# A helical minibinder against a hydrogenase maturation protease

The binder covers a largely hydrophobic surface of a hydrogenase maturation protease from Actinomycetes. A helical patch of leucine, methionine and proline lies at its centre, bordered by loops that offer backbone hydrogen bonds and further nonpolar side chains. All structures and outcomes here are computed, and none is measured.

Target sequence: MTPAGGAHRADPEAAVLRQQIPVGETAAPVLVLGIGNELLGDDGVGVVAARRLAAAPMPGVDILDGGTLGLMLMPYLAGRQAVLVLDAVSTAHGRPGDVIVIPDGDVRRGHGVRATAHDVGLVDALAATELAGCAPRHVALVGVVPESITDRFGLSALLEARVDALVDAARAVLADWRPVPSDWKVQVPGHA

Starting binder, 63 residues: MTKEELKKVLFEAFKKQTEEEFKEIKETKKKYPKDKKIQKVLKEKVQNLLPGQIEFINFLRKN

Co-folded model of the target and the binder:
Amino acid sequence: MTPAGGAHRADPEAAVLRQQIPVGETAAPVLVLGIGNELLGDDGVGVVAARRLAAAPMPGVDILDGGTLGLMLMPYLAGRQAVLVLDAVSTAHGRPGDVIVIPDGDVRRGHGVRATAHDVGLVDALAATELAGCAPRHVALVGVVPESITDRFGLSALLEARVDALVDAARAVLADWRPVPSDWKVQVPGHA
Amino acid sequence: MTKEELKKVLFEAFKKQTEEEFKEIKETKKKYPKDKKIQKVLKEKVQNLLPGQIEFINFLRKN
Repeated sequence: MTPAGGAHRADPEAAVLRQQIPVGETAAPVLVLGIGNELLGDDGVGVVAARRLAAAPMPGVDILDGGTLGLMLMPYLAGRQAVLVLDAVSTAHGRPGDVIVIPDGDVRRGHGVRATAHDVGLVDALAATELAGCAPRHVALVGVVPESITDRFGLSALLEARVDALVDAARAVLADWRPVPSDWKVQVPGHA
Repeated sequence: MTKEELKKVLFEAFKKQTEEEFKEIKETKKKYPKDKKIQKVLKEKVQNLLPGQIEFINFLRKN
């Protein structure tokens, strides 16, 4: 028996473990999906928030560092009952640091999703699940308005101070979903 | 569009996106060769690509 703890740090780290989130029949009905590029300043805030959420796992919820995976998100999205996207979001009236909740329905049409060029892939992945007949039933977004998106690793001081508020807002959305039937099942493409 | 036609479109889009992602990683690696934090993030991005590719290919095979 290999030791449970220290030996796994020799495996390709938490990043590989995050990419092992179940798909298909073993997947949780709810997916939290952090999106963004940590190499572009505040564009990484969704990924940072997803990591913070993952430190306190919740039953019935898978949490994925989706980074800039784009279309490769499709298997993780397919058949979920609900997906909560965490991302940097710009709006016409938002100020840097504002936490924004975009309810189900508006995310698919691109309302309020004002990502960098690298986040366009989420919209494409969702569209692909629709074409394949396996789209998630509900998609919402909780985001924060960035201060600066630039060639810099790490969040601005302003956004670093707002990550906990973003996480709290995400937990509030998840709590509203948790009163929904606990027997939600993940829909698997091609599984009649 | 048939399922086979959709699979071809998705596979070609996947190949393009993967090539672009590797290109960006390579360029960033050159831009910050001594930044240990950036090099660690780039290593993690590369290591995430293989599981994501496997899951995507498996998804296409099953559907």

Both binder helices engage this surface. Binder L10, F14, F56 and F59 cover the central patch of target L71, M72, M74 and P75, while binder Q17, E21 and K45 hydrogen-bond to the target stretch from T68 to L71. Each mutant is made from the baseline, the best design so far, and compared with it. Substitutions always refer to the binder.

## The central patch and its rim

For P51->I, predicted binding to the target is much higher. The proline, in the second helix, only grazes target Y76, and the isoleucine only grazes target R18 and Y76, while binder E55 loses its packing on target P75. These contacts do not explain the gain. Proline lacks a backbone amide hydrogen, so replacing it may stabilize the helix. This mutant becomes the baseline.

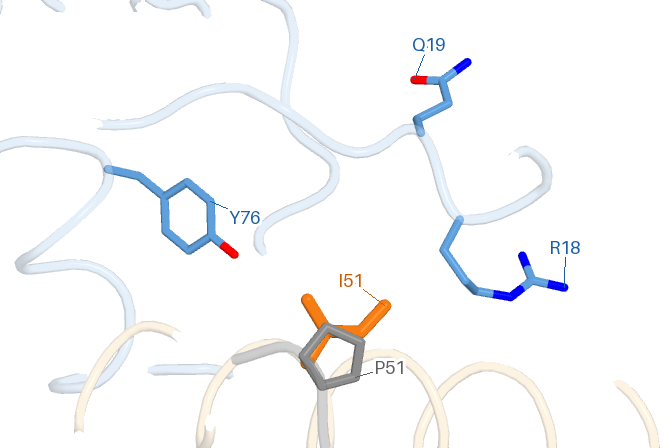
P51->I near target R18, Q19 and Y76, with the old side chain gray, the new one orange and target residues blue. Throughout, dashed lines are the polar contacts of just the one model drawn; the discussion ignores those that don't recur across predictions.

Relative to the baseline, E21->N/F59->Y weakens the modelled association. N21 keeps the hydrogen bond to target T68 and adds one to its backbone, and Y59 rests on target M74, P75 and A78 as the phenylalanine does. Elsewhere, target L39 trades binder I38 and V41 for E24 and T28, and binder L6 leaves target A132. The binder may sit less favorably, though neither substitution can be singled out, and both are dropped.

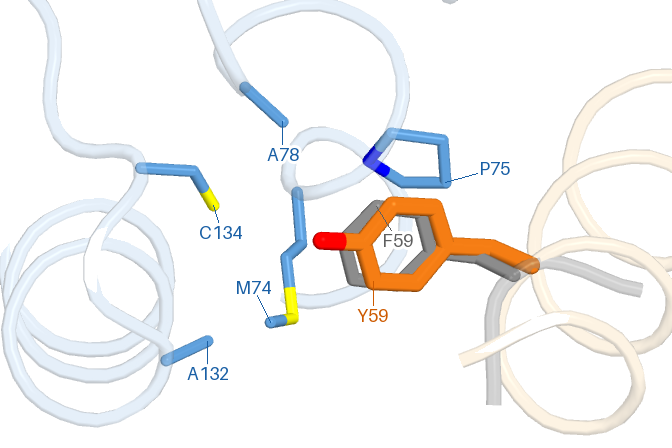
F59->Y with target M74, P75, A78, A132 and C134.

L10->F/K45->S is predicted to weaken binding greatly. F10 retains the leucine's contact with target M74 and adds A128, but S45 gives up the lysine's hydrogen bond to target T68 and finds no stable partner. Binder L6 again leaves target A132. Serine may be too short to reach the loop, or the ring may displace the first helix. The baseline stands.

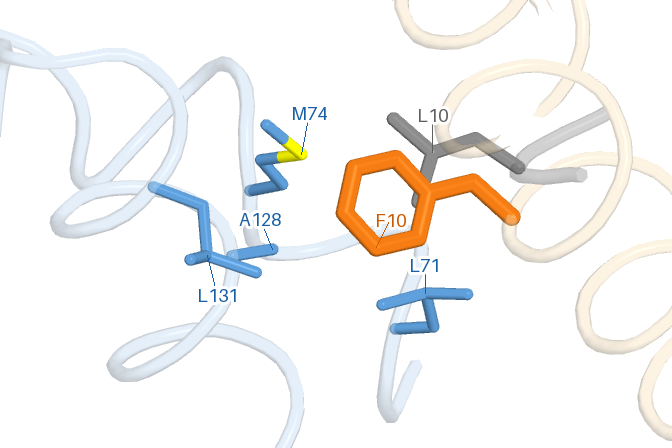
L10->F with target L71, M74, A128 and L131.

## The outer loops and the second helix

T28->L/V41->M probably impairs recognition of the target, according to the prediction. Residue 28 merely brushes target L39 as either threonine or leucine. M41 keeps the valine's packing on target L39 and F153 and extends to E38. The contacts offer no clear cause for the decline, and neither substitution is kept.

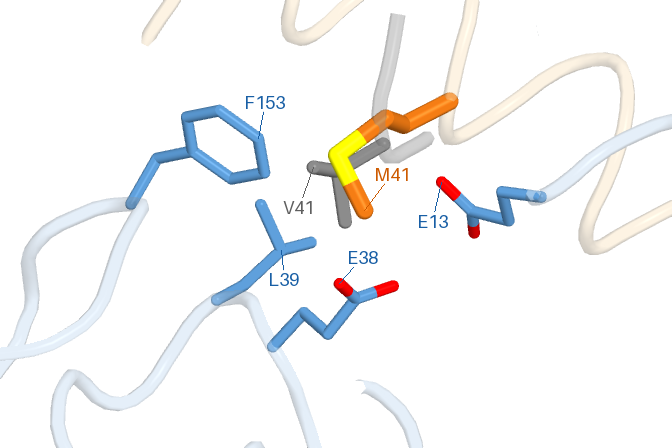
V41->M with target E13, E38, L39 and F153.

K45->V/F56->V is expected to be a far poorer binder than the baseline. Beforehand, K45 hydrogen-bonds to target T68, and F56 spans target L71, M72, M74 and P75. The mutant cannot be placed reliably on the target, so its contacts are unknown. Valine is short and ill suited to helices, which could matter at either site. The pair is discarded.

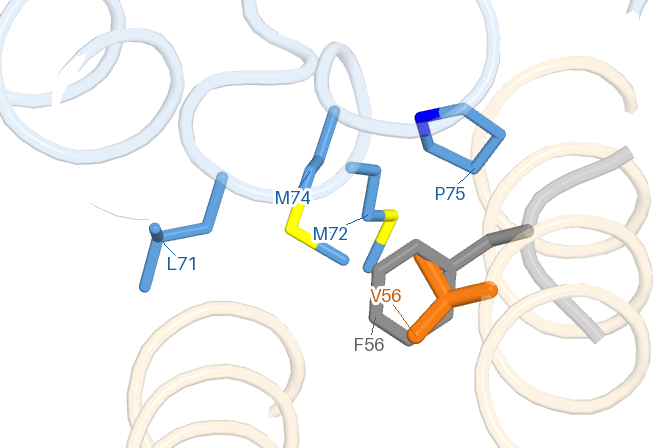
F56->V with target L71, M72, M74 and P75.

I38->V makes the design bind about as well as before in the computation. Both side chains lie against target L39, suggesting that this contact does not need isoleucine's extra carbon. The baseline retains I38.

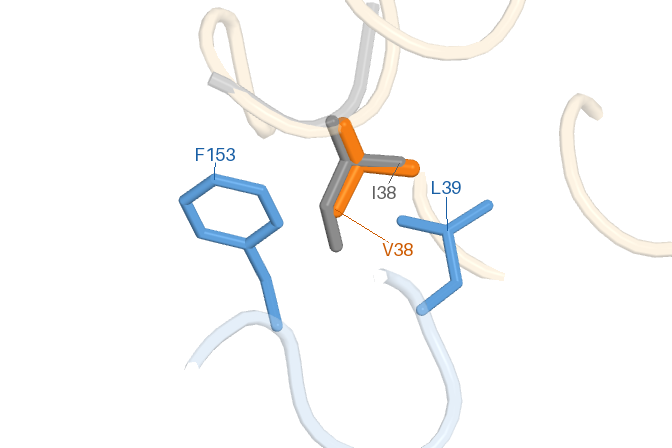
I38->V with target L39 and F153.

## The polar borders and the binder's exposed surface

For E21->K/E55->D, predicted binding is higher. Where E21 hydrogen-bonds to target T68, K21 bonds to that residue's backbone and lies along target L69. D55 preserves the glutamate's packing on target Y76 and adds a hydrogen bond to it. Binder K45 also gains target N37 and L39 as partners. Lysine's long nonpolar stem and aspartate's shorter reach may each suit their sites, but their contributions are not separated here. Both enter the baseline.

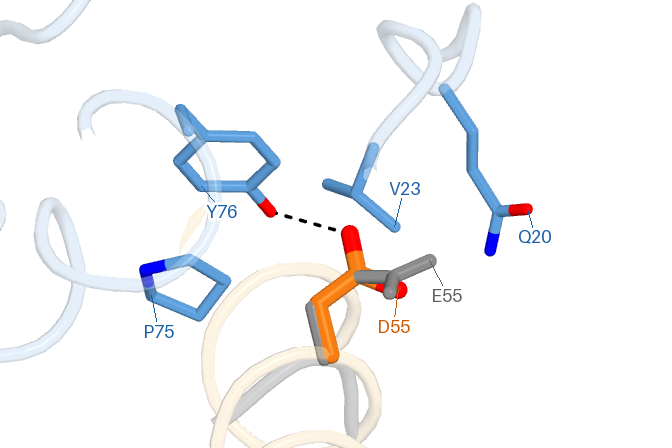
E55->D with target Q20, V23, P75 and Y76.

Relative to this baseline, K36->F scarcely alters the modelled association. Neither side chain makes a lasting contact with the target, which probably explains the indifference. K36 stays.

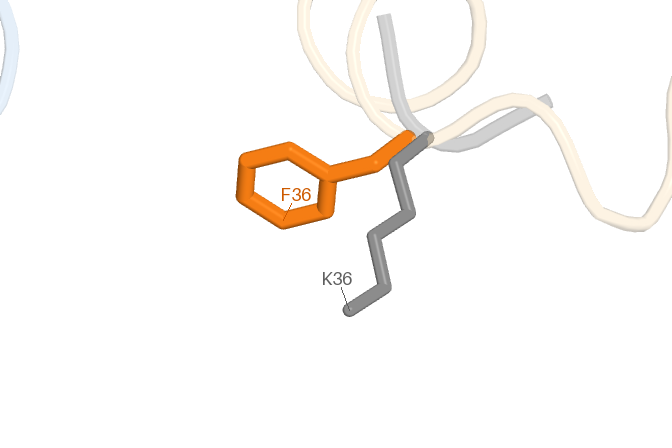
K36->F, with no target residue near enough to be drawn.

T18->M/Y32->N/D55->E is predicted to weaken binding. M18 contacts target M72 as the threonine does, and N32 loses the tyrosine's marginal contact with target D151. E55 still touches target Y76 but no longer hydrogen-bonds to it, and binder L49 and Q53 come away from target M72. The result fits a preference for aspartate at 55 without isolating it. The baseline is unchanged.

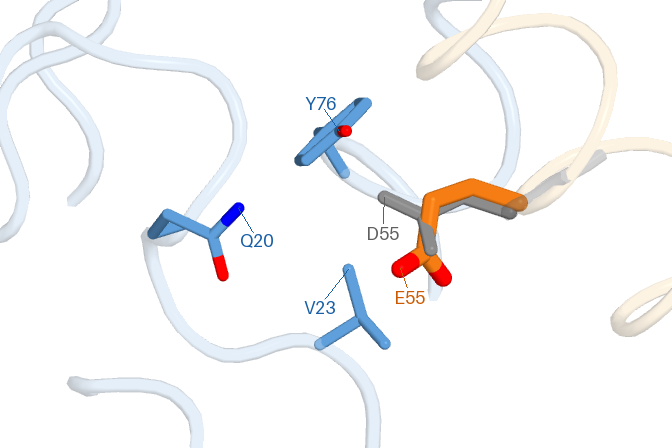
D55->E with target Q20, V23 and Y76.

## The loop leading into the central helix

By the prediction, Q17->Y/K21->H probably impairs recognition severely. Y17 lies against target L69 and G70 but lacks the glutamine's hydrogen bond to the backbone of target L71. H21 keeps the backbone bond to target T68 and engages that residue further, while giving up the lysine's packing on target L69. Losing the bond at 17 is a plausible cause, although histidine may contribute. Neither is adopted.

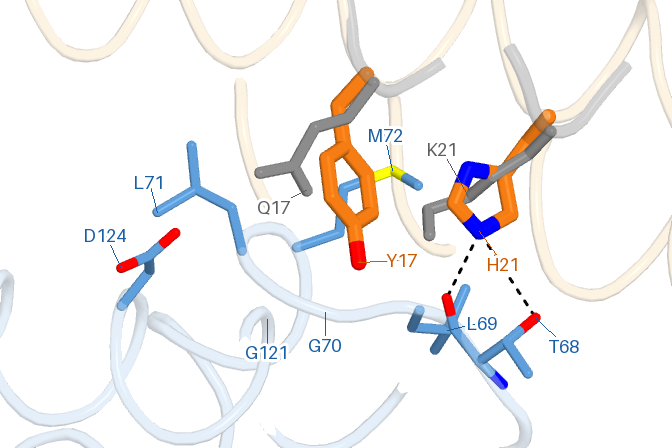
Q17->Y/K21->H with target T68, L69, G70, L71, M72, G121 and D124.

A13->L/K45->Q/N48->Q is expected to be a better binder than the baseline. A13 hardly reaches target L71, whereas L13 packs against target L71 and D124. Q45 keeps the lysine's hydrogen bond to target N37 but not its contact with L39. Q48 turns the asparagine's glancing contacts into a hydrogen bond to the backbone of target D65 and packing on L69. Longer side chains at 13 and 48 plausibly close gaps, and all three substitutions are carried forward together.

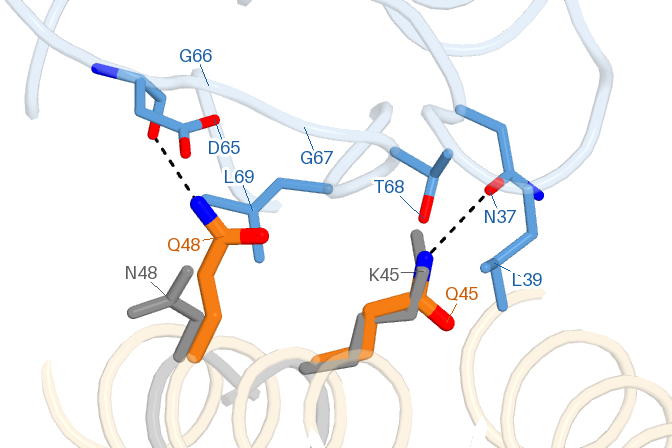
N48->Q/K45->Q with target N37, L39, D65, G66, G67, T68 and L69.

## The hydrophobic core and its neighbours

L6->A/F56->L makes the design bind much worse in the computation. A6 loses the leucine's hold on target L131 and A132. L56 still covers target M72, M74 and P75 but, unlike phenylalanine, misses L71. Both remove nonpolar surface, so either could be responsible, and both are dropped.

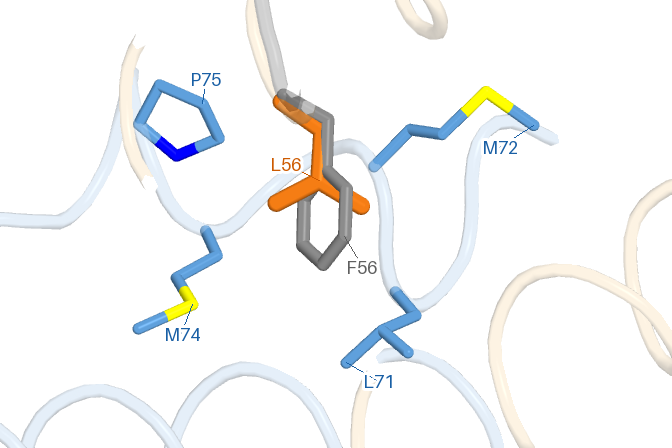
F56->L with target L71, M72, M74 and P75.

For Q17->E, predicted binding is about steady. Glutamate preserves the hydrogen bond to the backbone of target L71, but replaces the glutamine's bond to target D124 with a close approach of like charges. This tolerance suggests that the backbone bond matters more. The baseline keeps Q17.

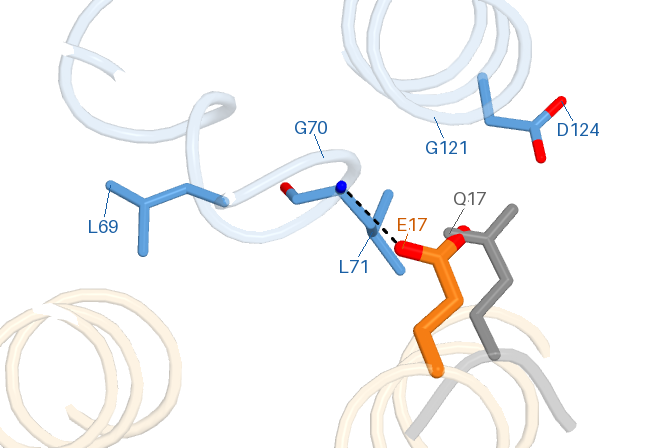
Q17->E with target L69, G70, L71, G121 and D124.

Relative to the baseline, Q53->F/D55->W greatly weakens the modelled association. F53 loses the glutamine's packing on target M72. W55 abandons target Y76 for V23, P75 and A78. On the other helix, binder Q17 loses its hydrogen bonds to target L71 and D124, suggesting that the added bulk shifts the whole binder. The pair is rejected.

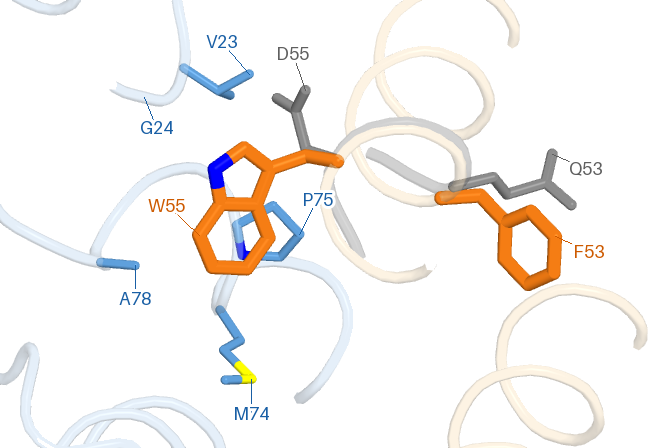
D55->W/Q53->F, with the old binder laid onto the new pose, beside target V23, G24, M74, P75 and A78.

I38->L/F56->L is predicted to weaken binding sharply. L38 maintains the isoleucine's contact with target L39, whereas L56 again misses target L71, which binder L13 now loses too. Every mutant lacking F56 fares far worse, which points to the ring, although it is never replaced alone. The baseline holds.

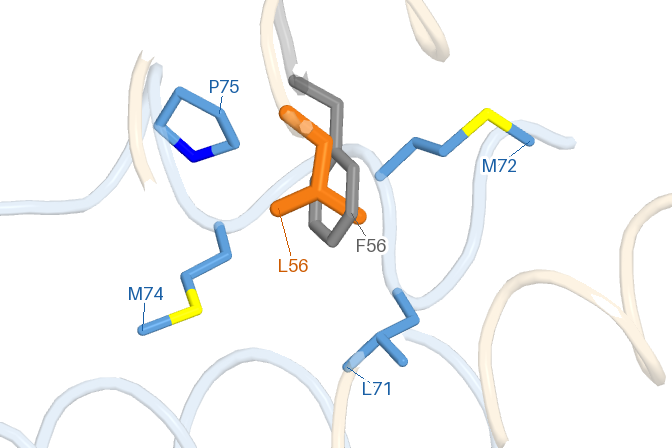
F56->L beside target L71, M72, M74 and P75.

## The whole interface

The best design carries A13->L/E21->K/K45->Q/N48->Q/P51->I/E55->D. It is predicted to bind far better than the start, and its interface is modelled with confidence.

Final sequence: MTKEELKKVLFELFKKQTEEKFKEIKETKKKYPKDKKIQKVLKEQVQQLLIGQIDFINFLRKN

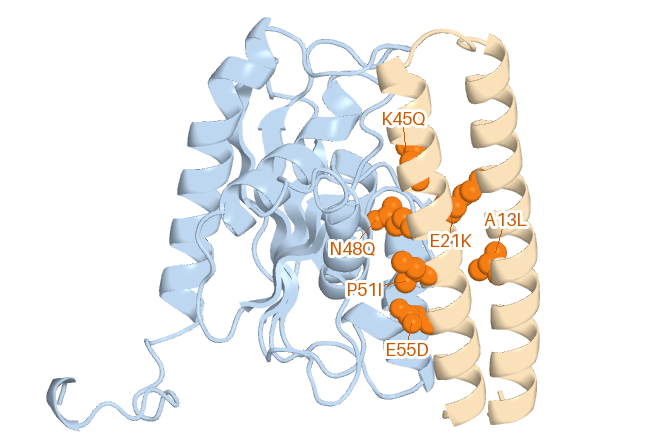
The final complex, with the target pale blue, the binder pale orange and side chains that differ from the start as orange spheres.

The predictions favor a binder that covers target L71, M72, M74 and P75 with large nonpolar side chains: phenylalanine at 56, supported by L10, L13, F14 and F59. On the flanks, binder L6 covers target L131 and A132, and isoleucine or valine at 38 joins V41 against target L39.

Around this core, they favor polar side chains of suitable reach: glutamine or glutamate at 17, lysine at 21 and glutamine at 48 for the target backbone, glutamine at 45 for target N37, and aspartate at 55 for target Y76. Within the second helix, they strongly prefer isoleucine to proline at 51.

The changes to avoid, all inferred from combined substitutions, are smaller side chains at 6 and 56, very short ones at 45, and aromatic rings at 17, 53 and 55.